The binder, a nanobody, covers a largely hydrophobic stretch of the CRISPR-associated endoribonuclease Cas2 from Erysipelotrichales: a β-strand, the helix beside it and the nearby loops.

Target sequence: MKKYTKGLKYGGNMYLIVIYDIKQEENYTKRQRYVFKTCKKYLTHIQNSVFEGELDRAQYLSLSSELKKYLIEDIDSCIIFSARNNVWMKKDFITRKLEGNDQFI

Starting binder: EVQLVESGGGLVQAGDSLRLSCTASGRISRNSAMAWFRQAPGKEREFVSVILRRLGITDYADSVRGRFSISADSAKNTVYLQMNSLKPEDTAVYYCAVAGGISLGLLYDPDVYDHWGQGTQVTVSS

Predicted structure:
């Protein structure tokens, strides 16, 4: 990656969106609760299984490591999206009035 | 099992437009991210654009922001890259990639993508 301007400095905060889908399989209730609480520790809950926030690199690595403890490969899905233009994306994402209900997770 | 096929590349002149398509066969998670990367001769593969299909959220490399637009057609398992105001510096093989399942890395990093297409050549002459 080439060097970029002010909003994407190396070692600065990253604006992240986490979206996950925990399948109703082995230990579902425990895995669902752990993943939700882990995301809540670092990020702001938006709706359903979607979280957002600004993390530094150390917090991002901790979040990623903790999430892997209860996610099952080939069964669950979990994607961490990082925004390079966090001001535009955060504003657009929040102002859209996202549809959904946490009860649908 | 997931296979990605790119199309739409070609030879154009600076200032022209091209539209690339990438169609996925097989099953892709609703939470998948689909992205475009490109690689010029002698250079590393670099991020171009990404779309989170479930939320419709997009992002772009600074070098293409405002000129390129990514979109998706979920009914056809297809992602598009509209490339406007092309420059000779955009000359590269363009690759489609998918990150599904568990992708706990930064989506501009090619190492987080599970599946890759064969690439389509885009050449922009002066």
């Amino acid at each position: 990656m080439k060097k970029y301007t002010k909003g994407l400095k190396y070692g600065g905060n990253m604006y992240l969106i986490v979206i996950y889908d925990i399948k109703q399989e082995e230990n579902y209730t425990k895995r669902q609760r752990y993943v939700f609480k882990t995301c809540k520790k670092y990020l702001t809950h938006i709706q359903n299984s979607v979280f957002e926030g600004e993390l530094d690199r150390a917090q991002y690595l901790s979040l990623s490591s903790e999430l892997k403890k209860y996610l099952i490969e080939d069964i669950d899905s979990c994607i961490i999206f990082s925004a390079r233009n966090n001001v535009w994306m955060k504003k657009d994402f929040i102002t859209r009035k996202l549809e959904g209900n946490d009860q649908f997770i | 099992e997931v296979q990605l096929v790119e199309s739409g590349g070609g030879l154009v002149q600076a200032g022209d437009s091209l539209r690339l398509s990438c169609t996925a066969s097989g099953r892709i998670s609703r939470n998948s991210a689909m992205a475009w990367f490109r690689q010029a001769p002698g250079k590393e593969r670099e991020f171009v654009s990404v779309i989170l299909r479930r939320l419709g959220i997009t992002d772009y490399a600074d070098s293409v922001r405002g000129r390129f637009s990514i979109s998706a057609d979920s009914a056809k398992n297809t992602v598009y890259l509209q490339m406007n105001s092309l420059k000779p510096e955009d000359t590269a093989v363009y690759y489609c990639a998918v990150a599904g399942g568990i992708s706990l890395g930064l989506l501009y990093d090619p190492d987080v993508y599970d599946h890759w297409g064969q690439g389509t050549q885009v050449t922009v002459s002066s």

Numbering runs sequentially along each chain, without an antibody scheme. At the start, the binder's CDR3 pairs with the backbone of target C78 and I80, while CDR2 gathers around target F81. All structures and outcomes here are computed at the binding interface rather than measured.

Each round mutates the baseline, the best design so far. Target residues are always marked "target"; all others belong to the binder.

## Round 1: Positions 59 and 105

What does D59→E/G105→M do? In CDR2, D59 lies against target F81, A83 and R84, hydrogen bonding to the backbone of the last. In CDR3, G105 only grazes target Y60 and I80.

Prediction: The variant is much less likely to bind, by the model, and is dropped. It has no reliable pose. Methionine may crowd a tight space, or the longer acid may misplace a hydrogen bond; the two cannot be separated here.

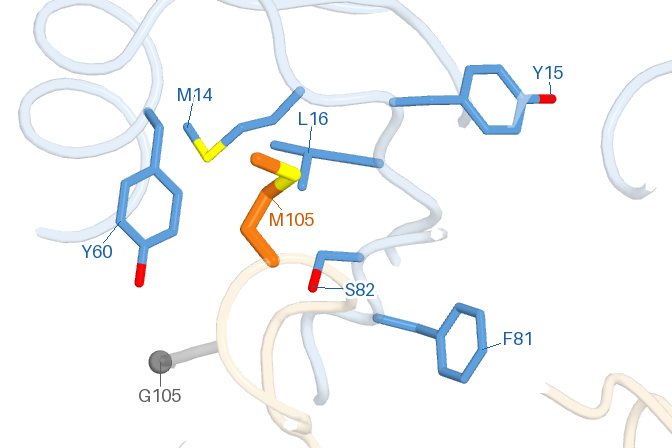
G105→M laid onto the baseline pose near target M14, Y60 and F81, with the old residue gray, the new orange and the target's residues blue. These views use one predicted model apiece and draw its polar contacts as dashes; the text goes by what most predictions agree on, which may be fewer bonds.

## Round 2: Position 101

What follows from G101→R? This CDR3 glycine forms a backbone-to-backbone hydrogen bond with target C78.

Prediction: The mutation is predicted to boost binding and joins the baseline. Arginine keeps that bond, packs along target D74, I75 and S77, and hydrogen bonds to the backbone of target I75 and D76. Its long reach and polar tip probably suit this acidic loop, outweighing contacts lost at L55, L106 and L107.

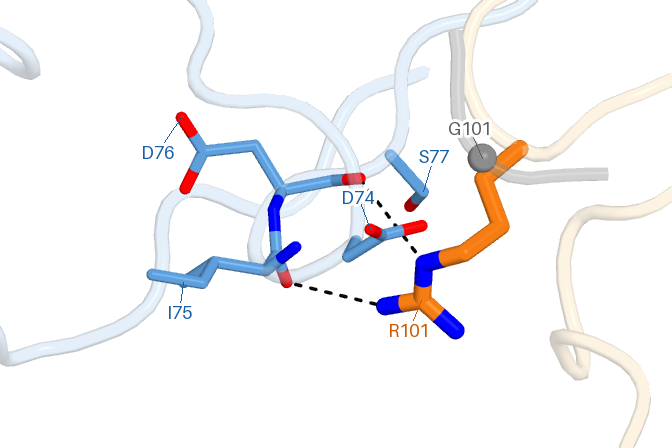
G101→R beside target D74, I75, D76 and S77.

## Round 3: Position 33

How does A33→L fare? This CDR1 alanine makes no consistent contact with the target.

Prediction: The variant is expected to be a stronger binder and becomes the baseline. Leucine reaches target I79 and F81, likely filling a hydrophobic gap that alanine leaves open. D59 also gains contact with target F81, and L107 with target S82.

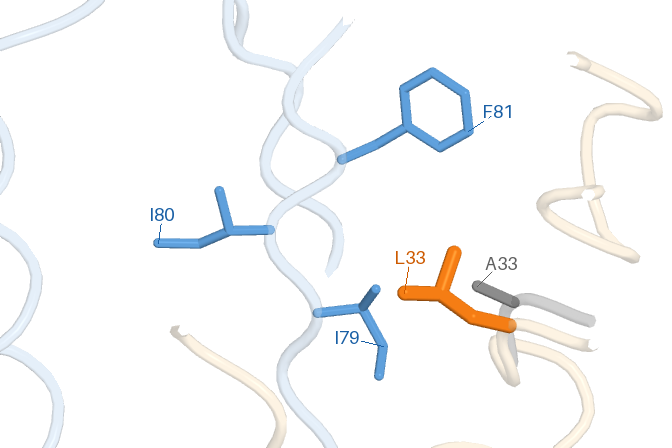
A33→L with target I79, I80 and F81.

## Round 4: Position 108

What is the effect of Y108→I? This CDR3 tyrosine rests against target R84.

Prediction: Binding is expected to stay about the same, so tyrosine remains. Isoleucine merely brushes target K6 and G7, while the L106 backbone regains a hydrogen bond to target Y60. The ring's contact with the arginine seems dispensable.

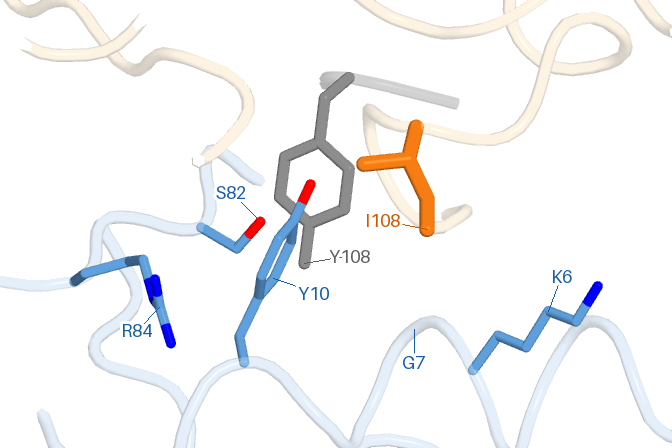
Y108→I among target K6, G7, S82 and R84.

## Round 5: Position 55

How does the model respond to L55→Q? In the baseline, this CDR2 leucine touches target L98.

Prediction: The mutation is predicted to diminish binding sharply and is set aside. No trustworthy pose emerges. Glutamine is similar in size but polar, so the site probably needs a nonpolar partner for the target's leucine.

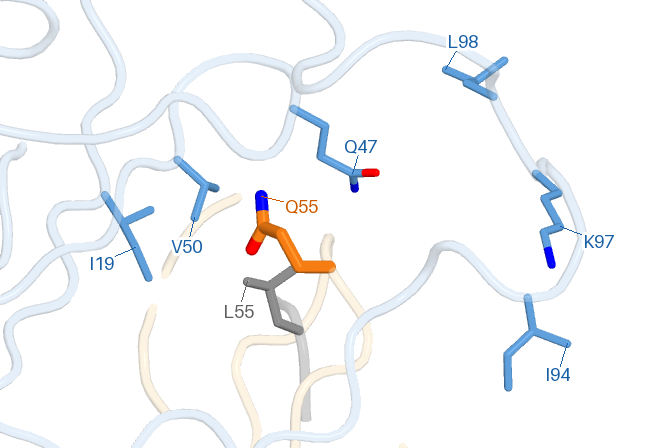
L55→Q near target I19, V50, I94 and L98.

## Round 6: Position 101

What happens with R101→Y? The arginine lies on target S77 and hydrogen bonds to the backbone of target I75, D76 and C78.

Prediction: The variant is expected to be a far weaker binder, and arginine stays. The model cannot place it with confidence. Since even glycine allows a pose, lost side-chain bonds are unlikely to be the whole story; the rigid ring may fit poorly against the loop.

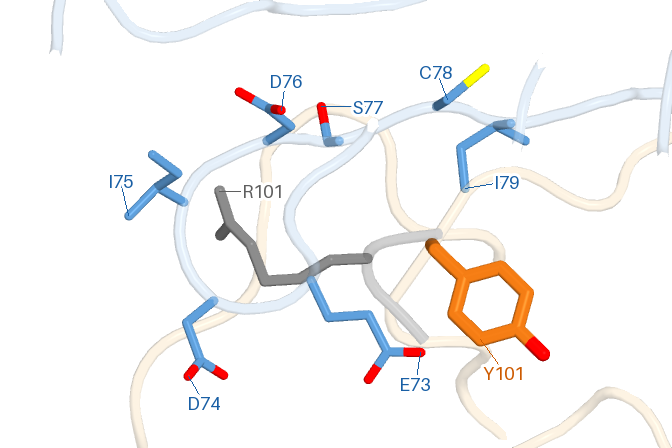
R101→Y laid onto the baseline pose beside target D74, I75, D76 and S77.

## Round 7: Positions 52 and 54

What comes of L52→R/R54→Q in CDR2? L52 packs against target I19 and F81, and R54 also touches target I19.

Prediction: Binding becomes much less likely, by the model, and neither mutation is kept. The pose is uncertain. A charge on this hydrophobic patch is a plausible cause, though the change at 54 may contribute.

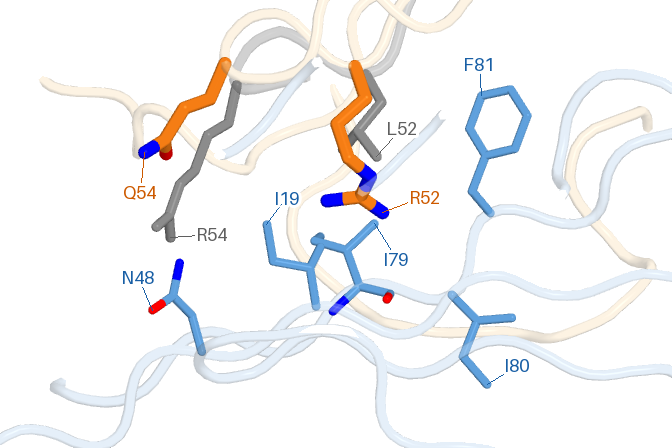
L52→R/R54→Q laid onto the baseline pose near target I19, I79 and F81.

## Round 8: Positions 33 and 107

How does L33→A/L107→F compare? L33 covers target I79 and F81. In CDR3, L107 contacts target F81 and S82, and its backbone hydrogen bonds to the serine.

Prediction: This is expected to be a weaker binder, so both leucines stay. Alanine scarcely reaches target F81. Phenylalanine touches target F81, S82 and A83 without the hydrogen bond, while R54 leaves target I19 and D59 leaves target F81. Undoing round 3 could explain the decline, leaving phenylalanine's own effect unclear.

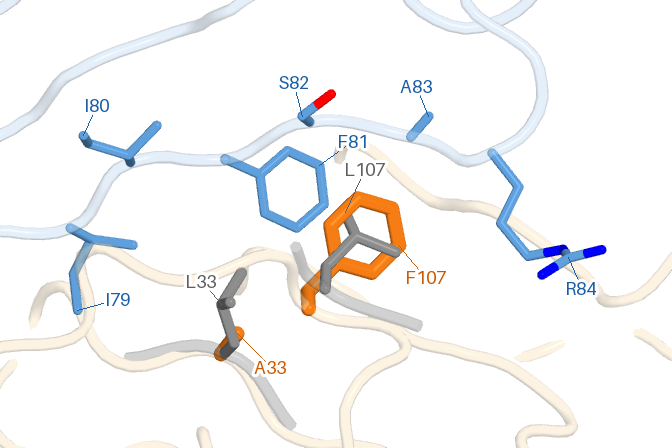
L33→A/L107→F along target I79, F81, S82 and A83.

## Round 9: Position 102

What does I102→V do? This CDR3 isoleucine sits against target L71 and E73.

Prediction: The modelled chance of binding is essentially unchanged, and the baseline stands. Valine reaches the same residues, suggesting that isoleucine's extra carbon adds little.

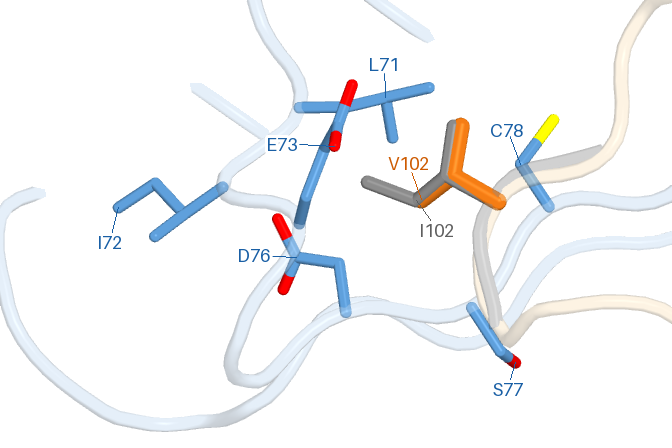
I102→V next to target L71, I72 and E73.

## Round 10: Position 105

What follows from G105→S? The glycine makes only glancing contact with target Y60 and I80.

Prediction: The mutation is predicted to diminish binding greatly and is discarded. Serine grazes the same residues, but the pose shifts, separating L55 from target L98 and L107 from target S82. The loop may need glycine's small size or backbone freedom, which would also fit round 1.

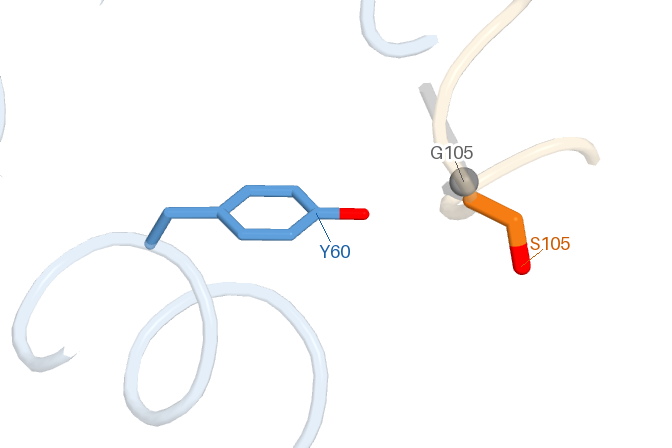
G105→S beside target Y60.

## Round 11: Position 107

How does L107→M fare? The leucine lies on target F81 and S82, with a backbone hydrogen bond to the latter.

Prediction: By the model, the variant is far less likely to bind, and leucine is retained. No dependable pose is found. Methionine is also nonpolar, so shape may matter: its flexible, unbranched chain might support the loop less well.

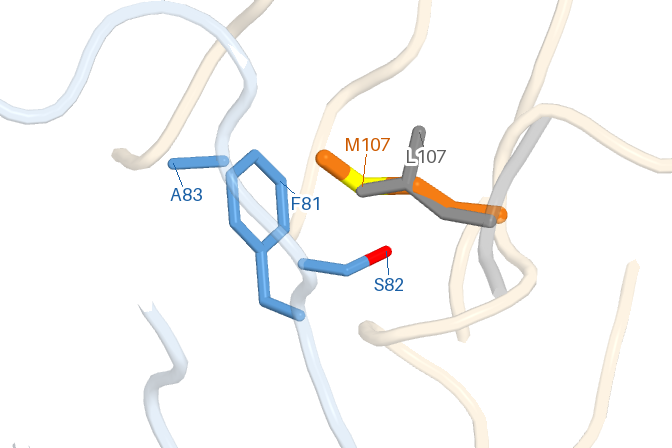
L107→M laid onto the baseline pose by target F81, S82 and A83.

## Round 12: Position 104

What happens with L104→H? This CDR3 leucine nestles between the helix (target S64, L67 and K68) and the strand (target C78 and I80). Its backbone hydrogen bonds to target Y60.

Prediction: A much weaker binder is expected, and the baseline holds. The model settles on no convincing pose. A flat, polar ring probably matches this mostly hydrophobic pocket poorly.

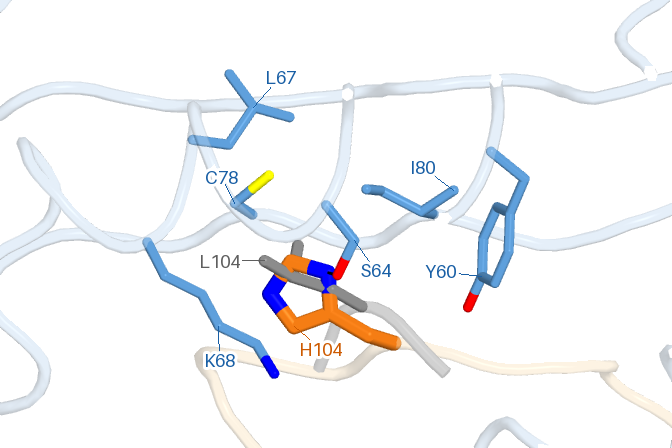
L104→H among target Y60, S64, L67, K68, C78 and I80.

## Round 13: Position 33

What is the effect of L33→R? The leucine packs against target I79 and F81.

Prediction: Arginine is predicted to diminish binding severely and is not adopted. The pose is unreliable. Alanine is tolerated here and leucine preferred, so the likely problem is burying a long, charged side chain against nonpolar residues.

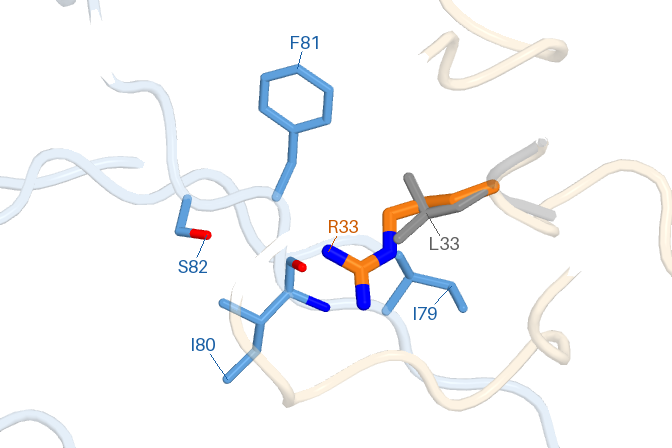
L33→R laid onto the baseline pose near target I79 and F81.

## Round 14: Positions 107 and 111

What comes of L107→I/D111→T in CDR3? L107 touches target F81 and S82 and hydrogen bonds to the serine through its backbone. D111 has no lasting target contact.

Prediction: The pair is predicted to boost binding, and both mutations enter the baseline. Isoleucine preserves leucine's contacts, and threonine likewise stays clear of the target. Y108 gains a hydrogen bond to the backbone of target S82, while N31 loses one to target S77. Either mutation could be settling the loop, so neither gets sole credit.

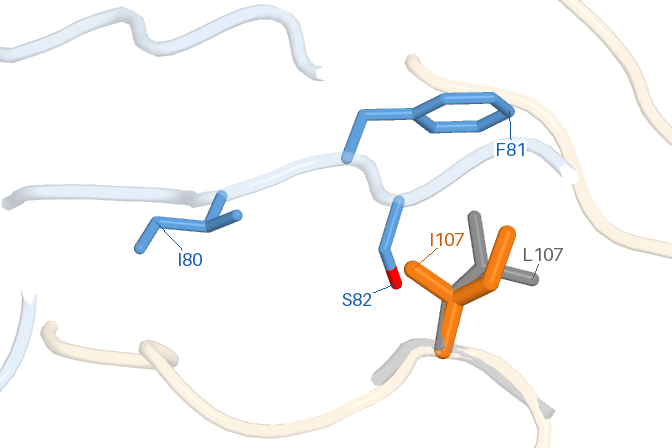
L107→I with target I80, F81 and S82.

## Round 15: Position 107

How does the model respond to I107→Q? The isoleucine packs on target F81 and S82 and keeps the backbone hydrogen bond to the serine.

Prediction: The variant is much less likely to bind, by the model, so isoleucine stays. Glutamine touches target S82 and hydrogen bonds to its backbone, but leaves target F81. D59 also loses target F81 and Y108 stops packing on target R84, although L55 gains target I19. Together with round 11, this suggests a need for branched, nonpolar packing.

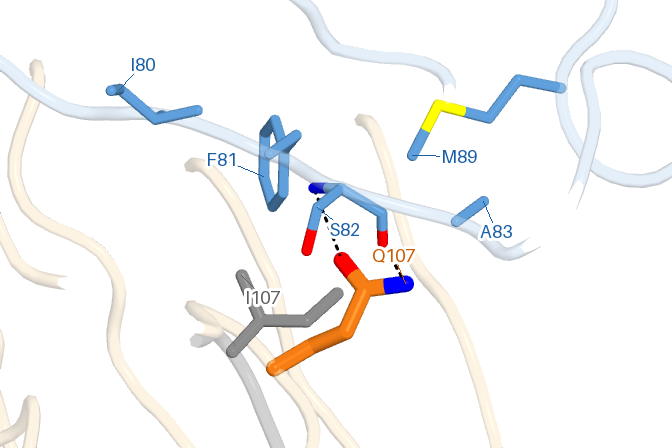
I107→Q near target F81, S82, A83 and M89.

## Round 16: Positions 101 and 108

How does R101→K/Y108→E compare? R101 lies along target D74 and S77 and hydrogen bonds to the backbone of target I75, D76 and C78. Y108 rests on target R84 and hydrogen bonds to the backbone of target S82 and R84.

Prediction: Expected binding is about level, and the baseline is unchanged. Lysine keeps the bonds to target I75 and C78 and adds a backbone bond to target S77, but loses target D74 and D76. Glutamate trades tyrosine's hydrogen bonds for a salt bridge with target R84. D59 also meets that arginine, and P110 meets target Y4. Both mutations may be neutral, or their effects may cancel.

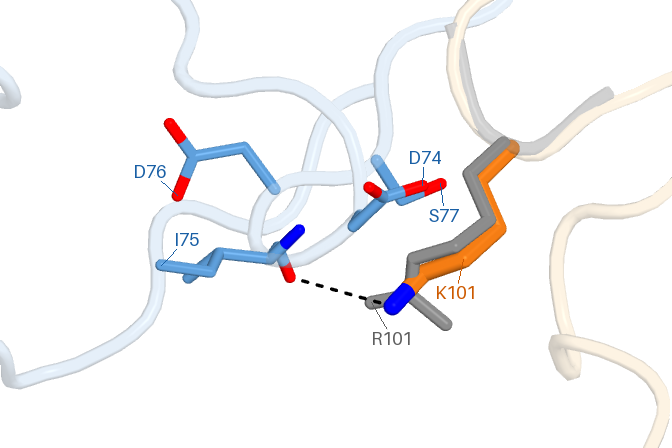
R101→K beside target D74, I75, D76 and S77.

## Round 17: Position 109

What does D109→E do? This CDR3 aspartate has no regular contact with the target.

Prediction: The model expects no real difference in binding, and aspartate remains. Glutamate makes no consistent contact either, so lengthening the acid probably leaves the interface alone.

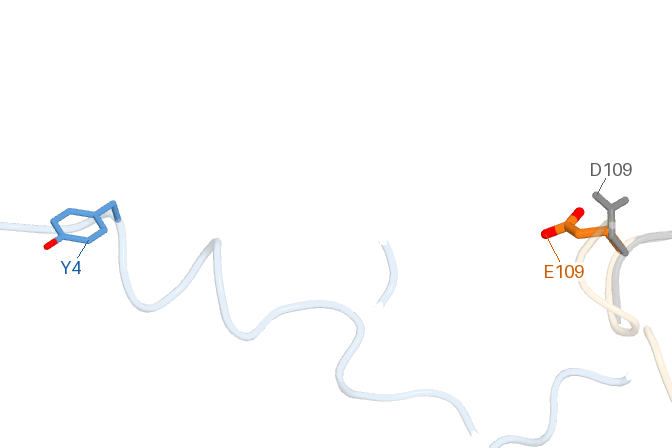
D109→E with target Y4.

## Round 18: Position 104

What follows from L104→F? The leucine sits among target S64, L67, K68, C78 and I80, its backbone hydrogen bonded to target Y60.

Prediction: The variant is expected to be a much weaker binder, and leucine is kept. Phenylalanine packs on target Y60 but loses that bond and target L67. G105 gains backbone bonds with target I80 and S82, and L106 reaches target S82, yet V50, I57 and D59 all leave target F81. The ring seems to reposition CDR3 at CDR2's expense. As with histidine, the pocket appears to prefer leucine's shape.

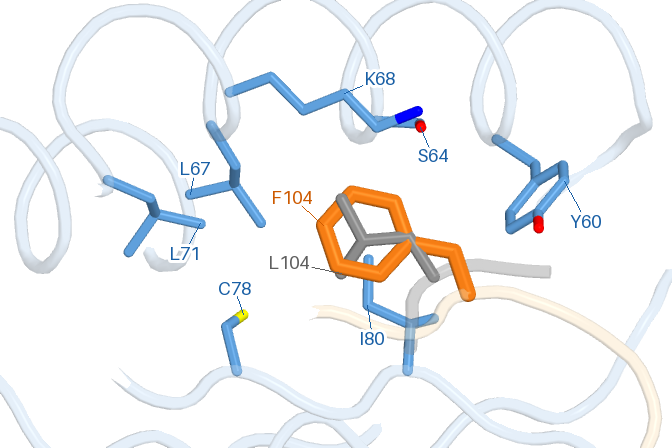
L104→F among target Y60, S64, L67, K68, C78 and I80.

## What this target wants

The best design is the round 14 baseline, carrying A33→L/G101→R/L107→I/D111→T. It is predicted to be a far stronger binder than the start, with a confidently modelled interface.

Best binder: EVQLVESGGGLVQAGDSLRLSCTASGRISRNSLMAWFRQAPGKEREFVSVILRRLGITDYADSVRGRFSISADSAKNTVYLQMNSLKPEDTAVYYCAVAGRISLGLIYDPTVYDHWGQGTQVTVSS

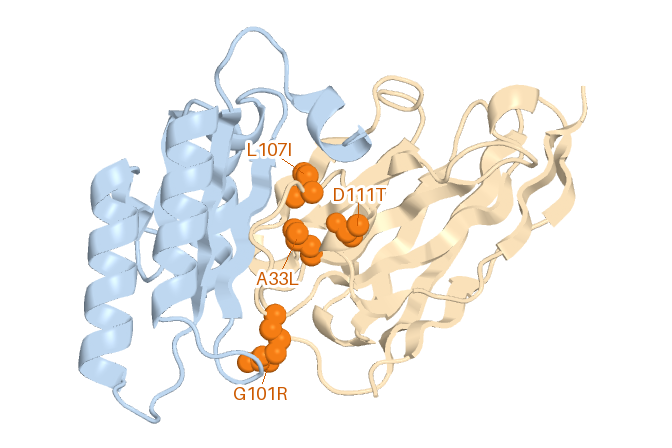
The whole final complex, with the target pale blue, the binder pale orange and the side chains that differ from the start as orange spheres.

The predictions favor a CDR3 that pairs with the backbone of target C78 and I80 through positions 101 and 103. They favor arginine at 101 to reach the target's acidic loop, with lysine a possible alternative tested only alongside Y108→E. Leucine suits the pocket between helix and strand at 104, and glycine suits 105.

They also favor a hydrophobic cluster around target F81, made of L33, V50, L52, I57 and a branched aliphatic residue at 107, where isoleucine paired with T111 does best. Nearby, leucine at 55 suits target L98. There is more freedom at 102, 108 and 109, where the substitutions tried leave predicted binding about the same.

The predictions argue against charged or polar side chains at 33, 55, 107 and probably 52, against rings at 101 and 104, against methionine at 107, and against replacing G105.